The target is a DUF1573 domain-containing protein from Flavobacterium, and the sequence shown may be just one domain of it. The binding site lies across strands and neighbouring loops, where threonines mix with charged side chains. The binder is a helical miniprotein of 70 residues that meets the site with its second helix.

Target sequence: MNFAQSGAKIEFLNKDNTIDFGTIFKEKDSGIRFFEFRNTGDLPLIISNVQSTCSCMVFSKPTEPILPGKTGKIEVKYNLTQGTIRKTITVESNAINYDNGKIPLKVKGEVIK

Starting binder: SEMTLADYIRALINLIRRFLNVLRKSIEQGGKYAQDLKILRMQIEDTLEEFKGLYKRNYGIDFDEALANQ

Predicted starting complex, target first:
């Protein structure tokens, strides 16, 4: 059941809300990827925080509101080490289409030497 | 630098502590923390899977098999 509710809404363009590095060589990949999204609501979208469970990633997020219909991106720089990548990061926002404005995003892959 | 087994154990302990704190708050506040619990559970599962991968790389056997052989 949908309500005609005014507010910011976020839709990620990345398939399944995921950055998938695939299988990569540590020495041949920058570790830089982007979560790209659109404000599909009718009020400005604010990304207030991006956090992870480890120091293995550094984030860059928009500091200005994303106006209705406009896109934004979150840069993820992953410090690549050999092994499995499987992480869920939290985006905090004023989006009304996620409970408490908190969006889980996934990062996965496999790093080989 | 490479993630060590100790690094994964610390991450798991921290995630377990966060899970317990959020669960306690959810009991006190009803369903207010449902999204936090969902995300935290995903993060715990992620860390366990990374740990299993590291364990297999270092010891050549699956972590679940190693536990079953106790």
């Amino acid at each position: 059941m949908n309500f005609a509710q005014s507010g910011a809404k976020i839709e990620f363009l990345n398939k399944d809300n995921t950055i998938d590095f695939g299988t990569i060589f540590k020495e041949k990949d920058s570790g830089i990827r982007f979560f790209e999204f659109r404000n599909t609501g009718d009020l400005p979208l604010i990304i207030s925080n991006v956090q992870s469970t480890c120091s293995c990633m550094v984030f860059s997020k928009p500091t200005e509101p994303i106006l209705p219909g406009k896109t934004g991106k979150i840069e993820v720089k992953y410090n690549l080490t050999q092994g499995t990548i499987r992480k869920t990061i939290t985006v905090e926002s004023n989006a009304i289409n996620y409970d408490n404005g908190k969006i889980p995003l996934k990062v996965k892959g496999e790093v080989i030497k | 630098s490479e993630m060590t087994l100790a690094d994964y154990i610390r991450a798991l302990i921290n995630l377990i502590r966060r899970f317990l704190n959020v669960l306690r708050k959810s009991i006190e506040q009803g369903g207010k923390y449902a999204q936090d619990l969902k995300i935290l559970r995903m993060q715990i599962e992620d860390t366990l899977e990374e740990f299993k991968g590291l364990y297999k790389r270092n010891y050549g056997i699956d972590f679940d098999e190693a536990l079953a052989n106790q």

Every structure and binding outcome here is computed, not measured. Each trial alters the incumbent, the best design so far, and is judged against it.

## Trial 1

Problem: Does swapping binder Asp46 to Phe weaken or strengthen the grip on the target?

Solution: The predicted grip weakens greatly, and the variant cannot be placed reliably. In the incumbent, Asp46 on helix 2 forms a salt bridge with target Arg86, lies against Lys87 and hydrogen bonds to Thr88, including its backbone. A bulky, uncharged ring can replace neither the salt bridge nor the hydrogen bonds, which probably explains the loss. Asp46 stays.

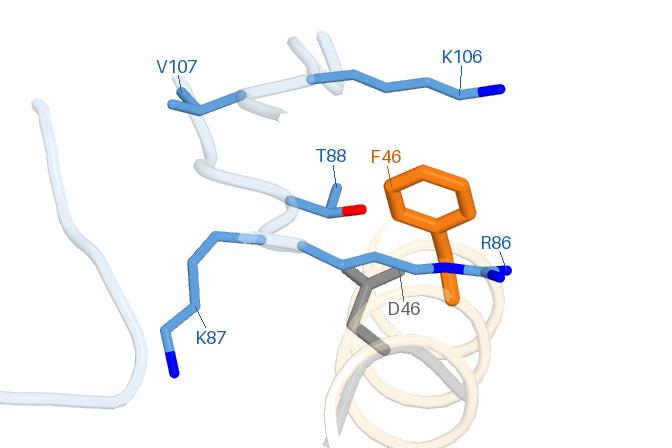
Asp46 to Phe, laid onto the incumbent's pose near target Arg86, Lys87 and Thr88, with the old side chain gray, the new one orange and target residues blue. The close-ups each come from a single predicted structure, whose polar contacts are dashed; some don't hold up in repeat predictions, and the text doesn't count them.

## Trial 2

Problem: What do the binder swaps Ser1 to Gly and Gln35 to Asn do to affinity?

Solution: They leave predicted affinity about unchanged. Position 1 has no lasting hold on the target either way. On helix 2, the shorter Asn35 keeps glutamine's contact with target Asp99 and its hydrogen bond to the Lys102 backbone, and adds one to the Asp99 backbone. Binder Met42 gains target Lys106, while binder Lys32 loses a backbone hydrogen bond with Asn100. Either amide seems to serve, and the incumbent stands.

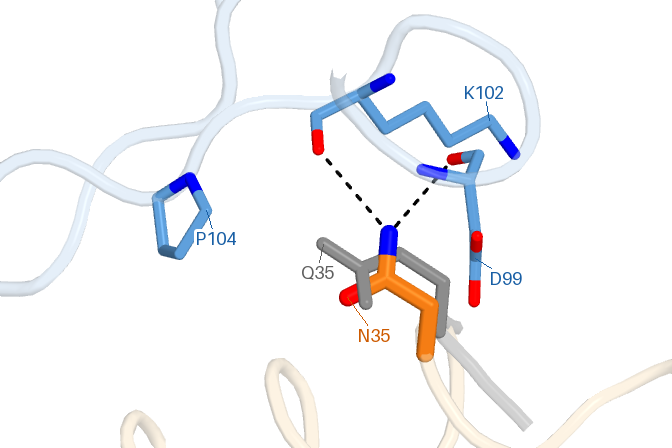
Gln35 to Asn, with target Asp99, Lys102 and Pro104.

## Trial 3

Problem: Does binder Asp36 to Leu strengthen the hold on the target?

Solution: No, predicted binding is far weaker, with no dependable placement. Asp36 on helix 2 rests against target Lys102 and forms a salt bridge with it. Leucine offers that positive charge only hydrocarbon, so the missing charge pair is the likely cause. The swap is dropped.

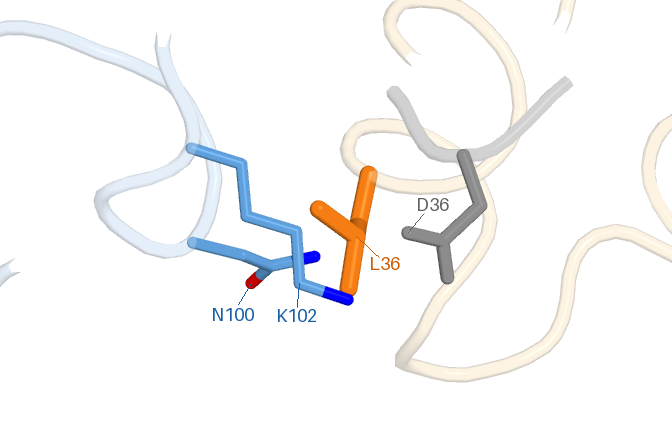
Asp36 to Leu, laid onto the incumbent's pose beside target Asn100 and Lys102.

## Trial 4

Problem: With binder Ser1 to Gln and Asp46 to Gln, should we expect to keep, gain or lose binding?

Solution: Expect a large loss, and an uncertain binding position. Ser1 has no regular target contact to give up, so suspicion falls on position 46. Glutamine can hydrogen bond, but it is longer than aspartate and has no charge for target Arg86. Polarity alone appears insufficient, and neither swap is kept.

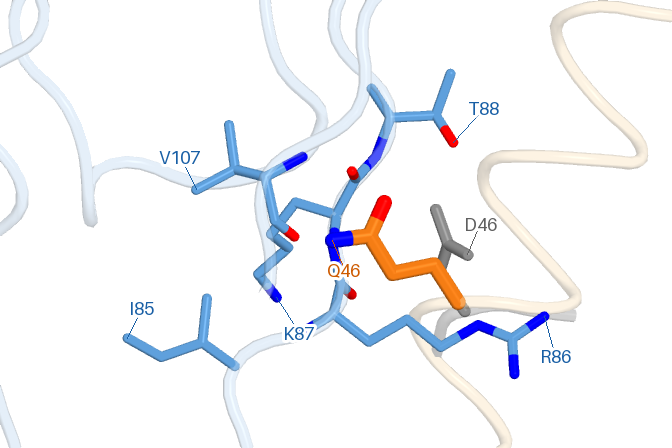
Asp46 to Gln, overlaid on the incumbent's pose with target Arg86, Lys87 and Thr88.

## Trial 5

Problem: Do binder Lys25 to Ala and Gly53 to Ala loosen or tighten the grip?

Solution: They tighten the predicted grip. Position 25 on helix 1 has no consistent target contact before or after. On helix 2, Ala53 just brushes target Thr84, which glycine does not. Alanine also favors a helix more than glycine does, so it may steady the binding surface. We cannot divide the credit, and both swaps enter the new incumbent.

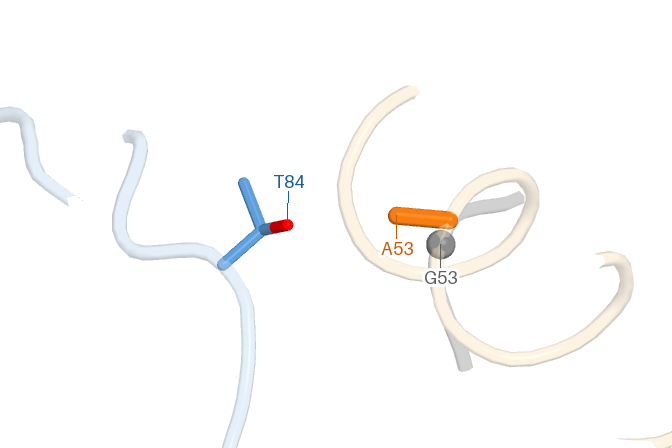
Gly53 to Ala, with target Thr84.

## Trial 6

Problem: What happens to affinity with binder Gln35 to Tyr and Met42 to Tyr?

Solution: Predicted affinity falls. Tyr35 retains the contact with target Asp99 and the bond to the Lys102 backbone, and also leans on Lys102. Met42 on helix 2 spans target Thr88 and Pro104, but Tyr42 reaches only Thr88. Binder Asp36 also loses its close fit against Lys102, and binder Leu15 loses target Thr53. Rigid rings may suit this surface less well than flexible chains, though either swap could be responsible. Both are discarded.

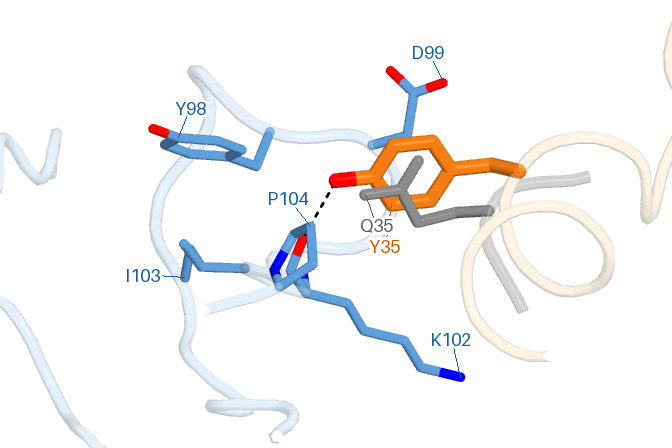
Gln35 to Tyr, with target Tyr98, Asp99, Lys102 and Pro104.

## Trial 7

Problem: Do binder Glu49 to Asp and Arg57 to Leu make the binder hold on more firmly?

Solution: No, modelled binding gets weaker. Both sit on helix 2. Asp49 keeps glutamate's contact with target Arg86 and adds a salt bridge, but Leu57 gives up arginine's contact with target Gln82. Binder Leu15 again leaves target Thr53. The shorter reach at 57 may be the cost, and a new salt bridge does not guarantee a gain. The incumbent remains.

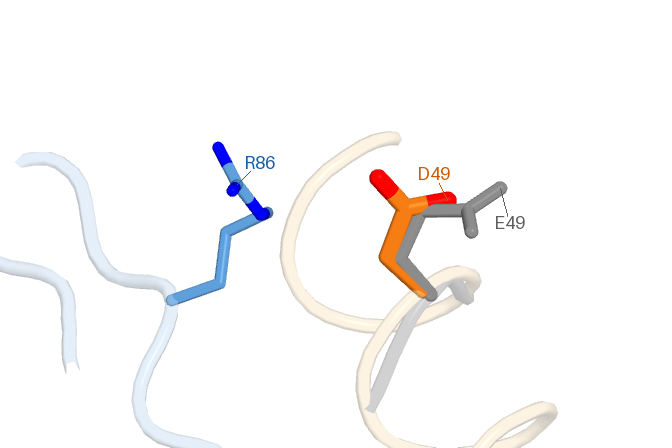
Glu49 to Asp, with target Arg86.

## Trial 8

Problem: Is the variant with binder Ile39 to Thr and Arg57 to Thr expected to keep, gain or lose binding?

Solution: It is likely to lose binding. Ile39 on helix 2 sits against target Pro104, whereas the smaller, more polar threonine only grazes Thr88, Thr90 and Pro104. Thr57 falls away from target Gln82. Binder Gln35 picks up Pro104 but releases Asp99 and the Lys102 backbone, and binder Leu15 loses Thr53. Poorer nonpolar cover and shorter reach may both contribute. Neither swap is retained.

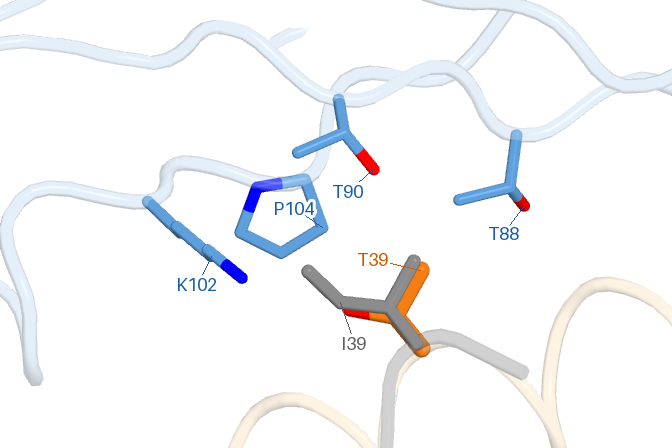
Ile39 to Thr, with target Thr88, Thr90, Lys102 and Pro104.

## Trial 9

Problem: Does binder Asn69 to Gln weaken or strengthen the grip?

Solution: Neither, as the computed grip is essentially unchanged. Position 69 is on helix 3, and neither amide engages the target, so an extra methylene presumably matters little. We keep the incumbent.

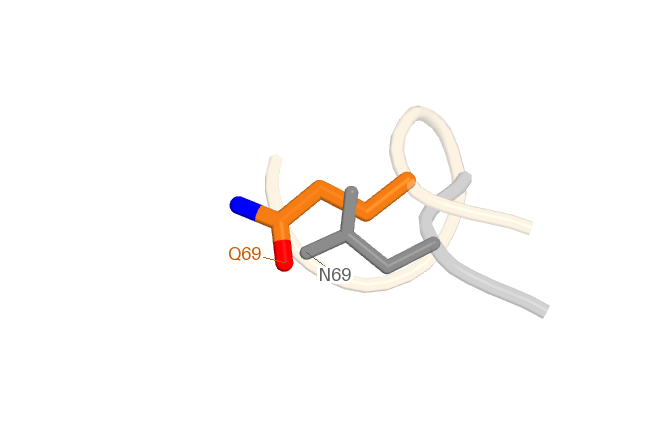
Asn69 to Gln, with no target residue near enough to draw.

## Trial 10

Problem: How does affinity respond to binder Leu15 to Asp and Glu50 to Lys?

Solution: Predicted affinity drops sharply, and no trustworthy arrangement emerges. Glu50 on helix 2 lies against target Arg86 and Lys87, hydrogen bonding to the backbone of the first and forming a salt bridge with the second. Lysine would bring like charges together. Meanwhile, aspartate puts a charge on helix 1 where nonpolar Leu15 touches target Thr53. Either swap could do the damage, and both are dropped.

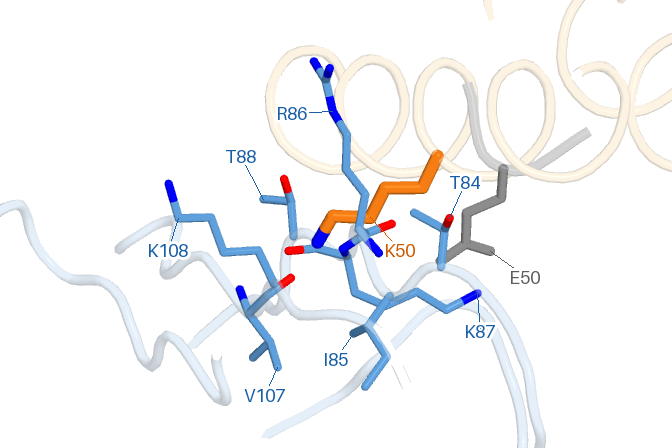
Glu50 to Lys, laid onto the incumbent's pose near target Thr84, Arg86 and Lys87.

## Trial 11

Problem: Do binder Glu2 to Tyr and Asp46 to His strengthen binding?

Solution: No, predicted binding is much weaker and the placement is unreliable. Glu2, in the opening loop, only skims target Thr81 and Gln82. The likelier cause is histidine, which, like phenylalanine and glutamine, lacks aspartate's compact shape and negative charge for the target's Arg86 to Thr88 stretch. The incumbent stands.

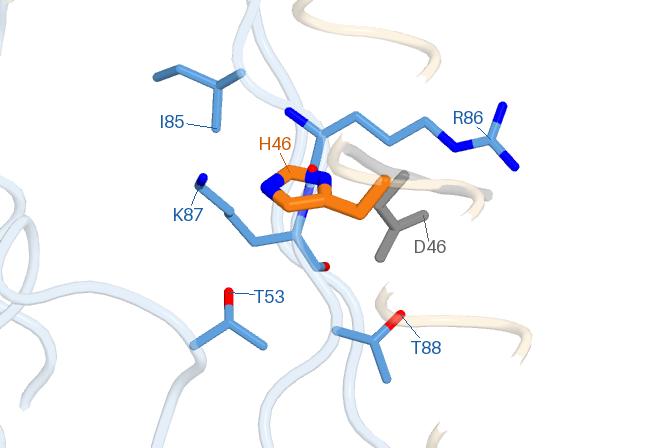
Asp46 to His, overlaid on the incumbent's pose with target Arg86, Lys87 and Thr88.

## Trial 12

Problem: Should binder Glu45 to Pro keep, gain or lose binding?

Solution: It is expected to lose a great deal, with no convincing bound position. Glu45 merely brushes target Arg86, too little to explain this. Proline, however, lacks a backbone amide hydrogen and tends to kink helices, so it probably distorts helix 2 right beside Asp46. Glu45 stays.

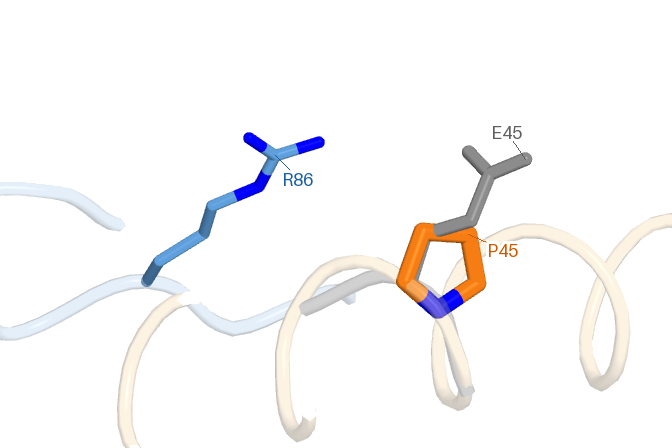
Glu45 to Pro, laid onto the incumbent's pose near target Arg86.

## Trial 13

Problem: Does binder Glu28 to Gln loosen or tighten the grip?

Solution: It tightens the predicted grip. The swap removes a negative charge from helix 1, where neither side chain holds the target. Elsewhere, binder Ala53 settles against target Thr84, binder Leu15 loses Thr53, and binder Asp36 fits less closely against Lys102 while keeping its salt bridge. These shifts do not clearly explain the gain. The variant becomes the incumbent.

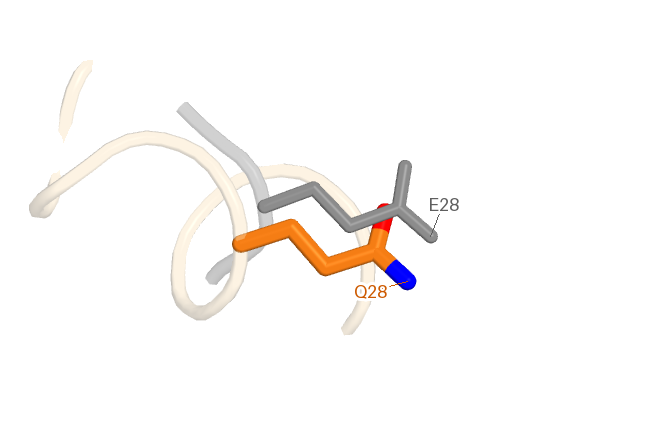
Glu28 to Gln, with no target residue close enough to show.

## Trial 14

Problem: What do binder Asp36 to Met and Arg57 to Gln do to affinity?

Solution: They lower predicted affinity greatly. Met36 trades the salt bridge with target Lys102 for a faint touch, Gln57 only grazes Gln82, and binder Ala53 loses its fit against Thr84. Since leucine alone at 36 also costs heavily, the missing charge is a plausible main cause. Both swaps are set aside.

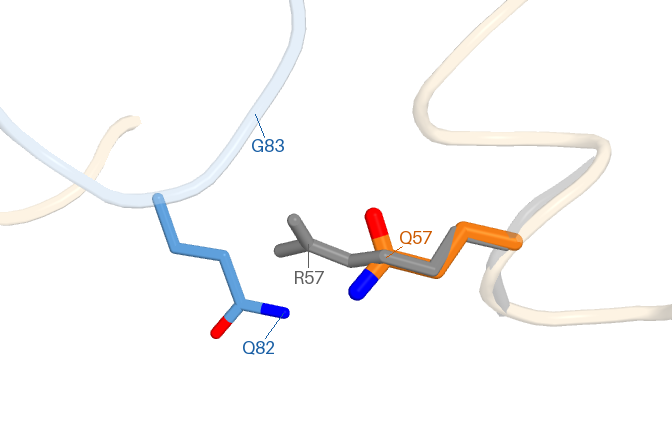
Arg57 to Gln, with target Gln82 and Gly83.

## Trial 15

Problem: Do binder Gln43 to Asp and Glu50 to Asp strengthen the hold?

Solution: No, modelled binding weakens greatly. On helix 2, Asp43 keeps glutamine's contact with target Thr53 but loses its hydrogen bond to the Thr88 backbone. Asp50 keeps the Lys87 salt bridge but loses both the Arg86 backbone bond and the close fit against both residues. Binder Ile39 gains target Thr90, while binder Ala53 and Arg57 lose Thr84 and Gln82. Both replacements may simply be too short, and neither is kept.

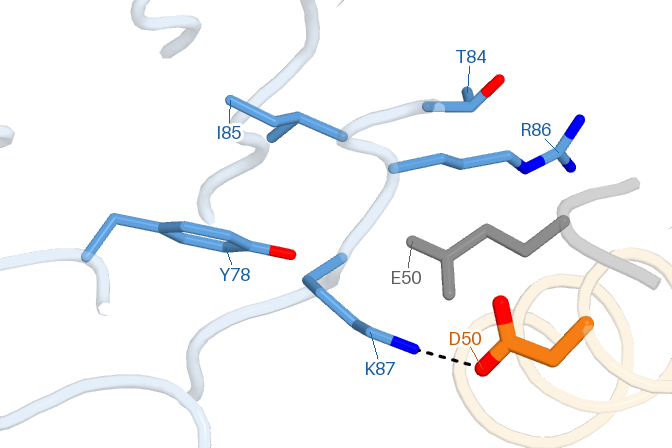
Glu50 to Asp, with target Thr84, Arg86 and Lys87.

## Trial 16

Problem: With binder Lys32 to Ser and Glu50 to Trp, is binding expected to hold, rise or fall?

Solution: It is expected to fall steeply. On helix 2, Ser32 makes a backbone hydrogen bond with target Asn100 that Lys32 now lacks. Trp50, however, gives up all of glutamate's contacts with Arg86 and Lys87 and only skims Thr84. Binder Ile39 and Gln43 gain contact with target Lys102 and Thr88, while binder Ala53 loses Thr84. Losing Glu50 is the likelier cause, and the incumbent stays.

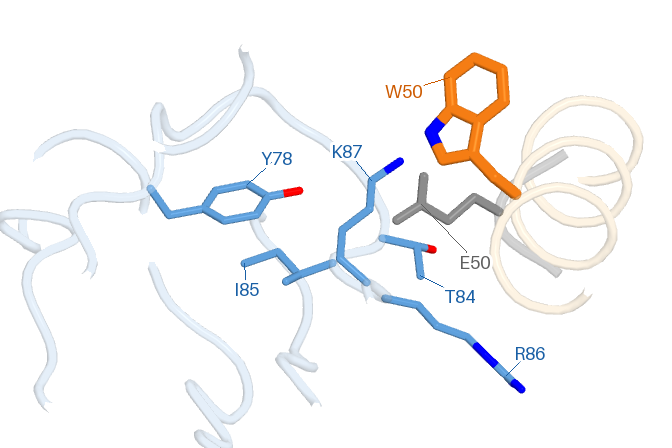
Glu50 to Trp, with target Tyr78, Thr84, Arg86 and Lys87.

## What the target asks of a binder

The best design is the incumbent from trial 13, carrying Lys25 to Ala, Glu28 to Gln and Gly53 to Ala. It is predicted to bind far better than the start, and its interface is modelled with confidence.

Final binder: SEMTLADYIRALINLIRRFLNVLRASIQQGGKYAQDLKILRMQIEDTLEEFKALYKRNYGIDFDEALANQ

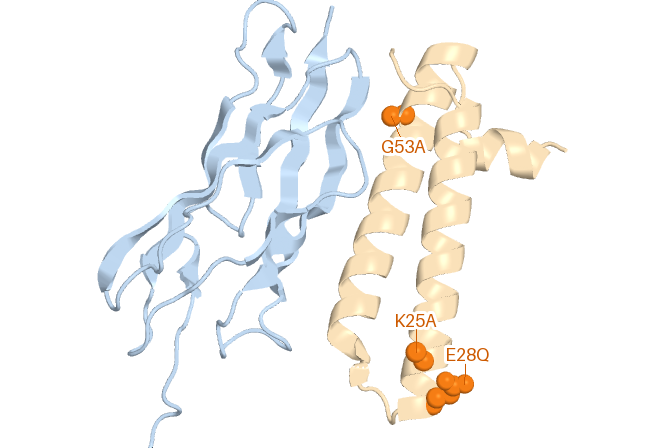
The final complex, with the target pale blue, the binder pale orange and the side chains that differ from the start as orange spheres.

The predictions favor an unbroken helix 2 that sets acids against the target's positive charges. Binder Asp46 serves target Arg86 and Thr88, and Asp36 serves Lys102. Glu50 seems to need both its charge and its length to reach Lys87 and the Arg86 backbone, though it is only ever swapped alongside another residue.

With less certainty, they favor nonpolar Ile39 and Met42 over target Pro104, an amide at 35, Gln43 for the Thr88 backbone, a small Ala53 against Thr84 and a long Arg57 reaching Gln82. The gains come from modest swaps at the edge of the interface or away from it. What the predictions advise against is proline within the binding helix, neutralizing or reversing its key acids, and shortening side chains that reach the target's backbone.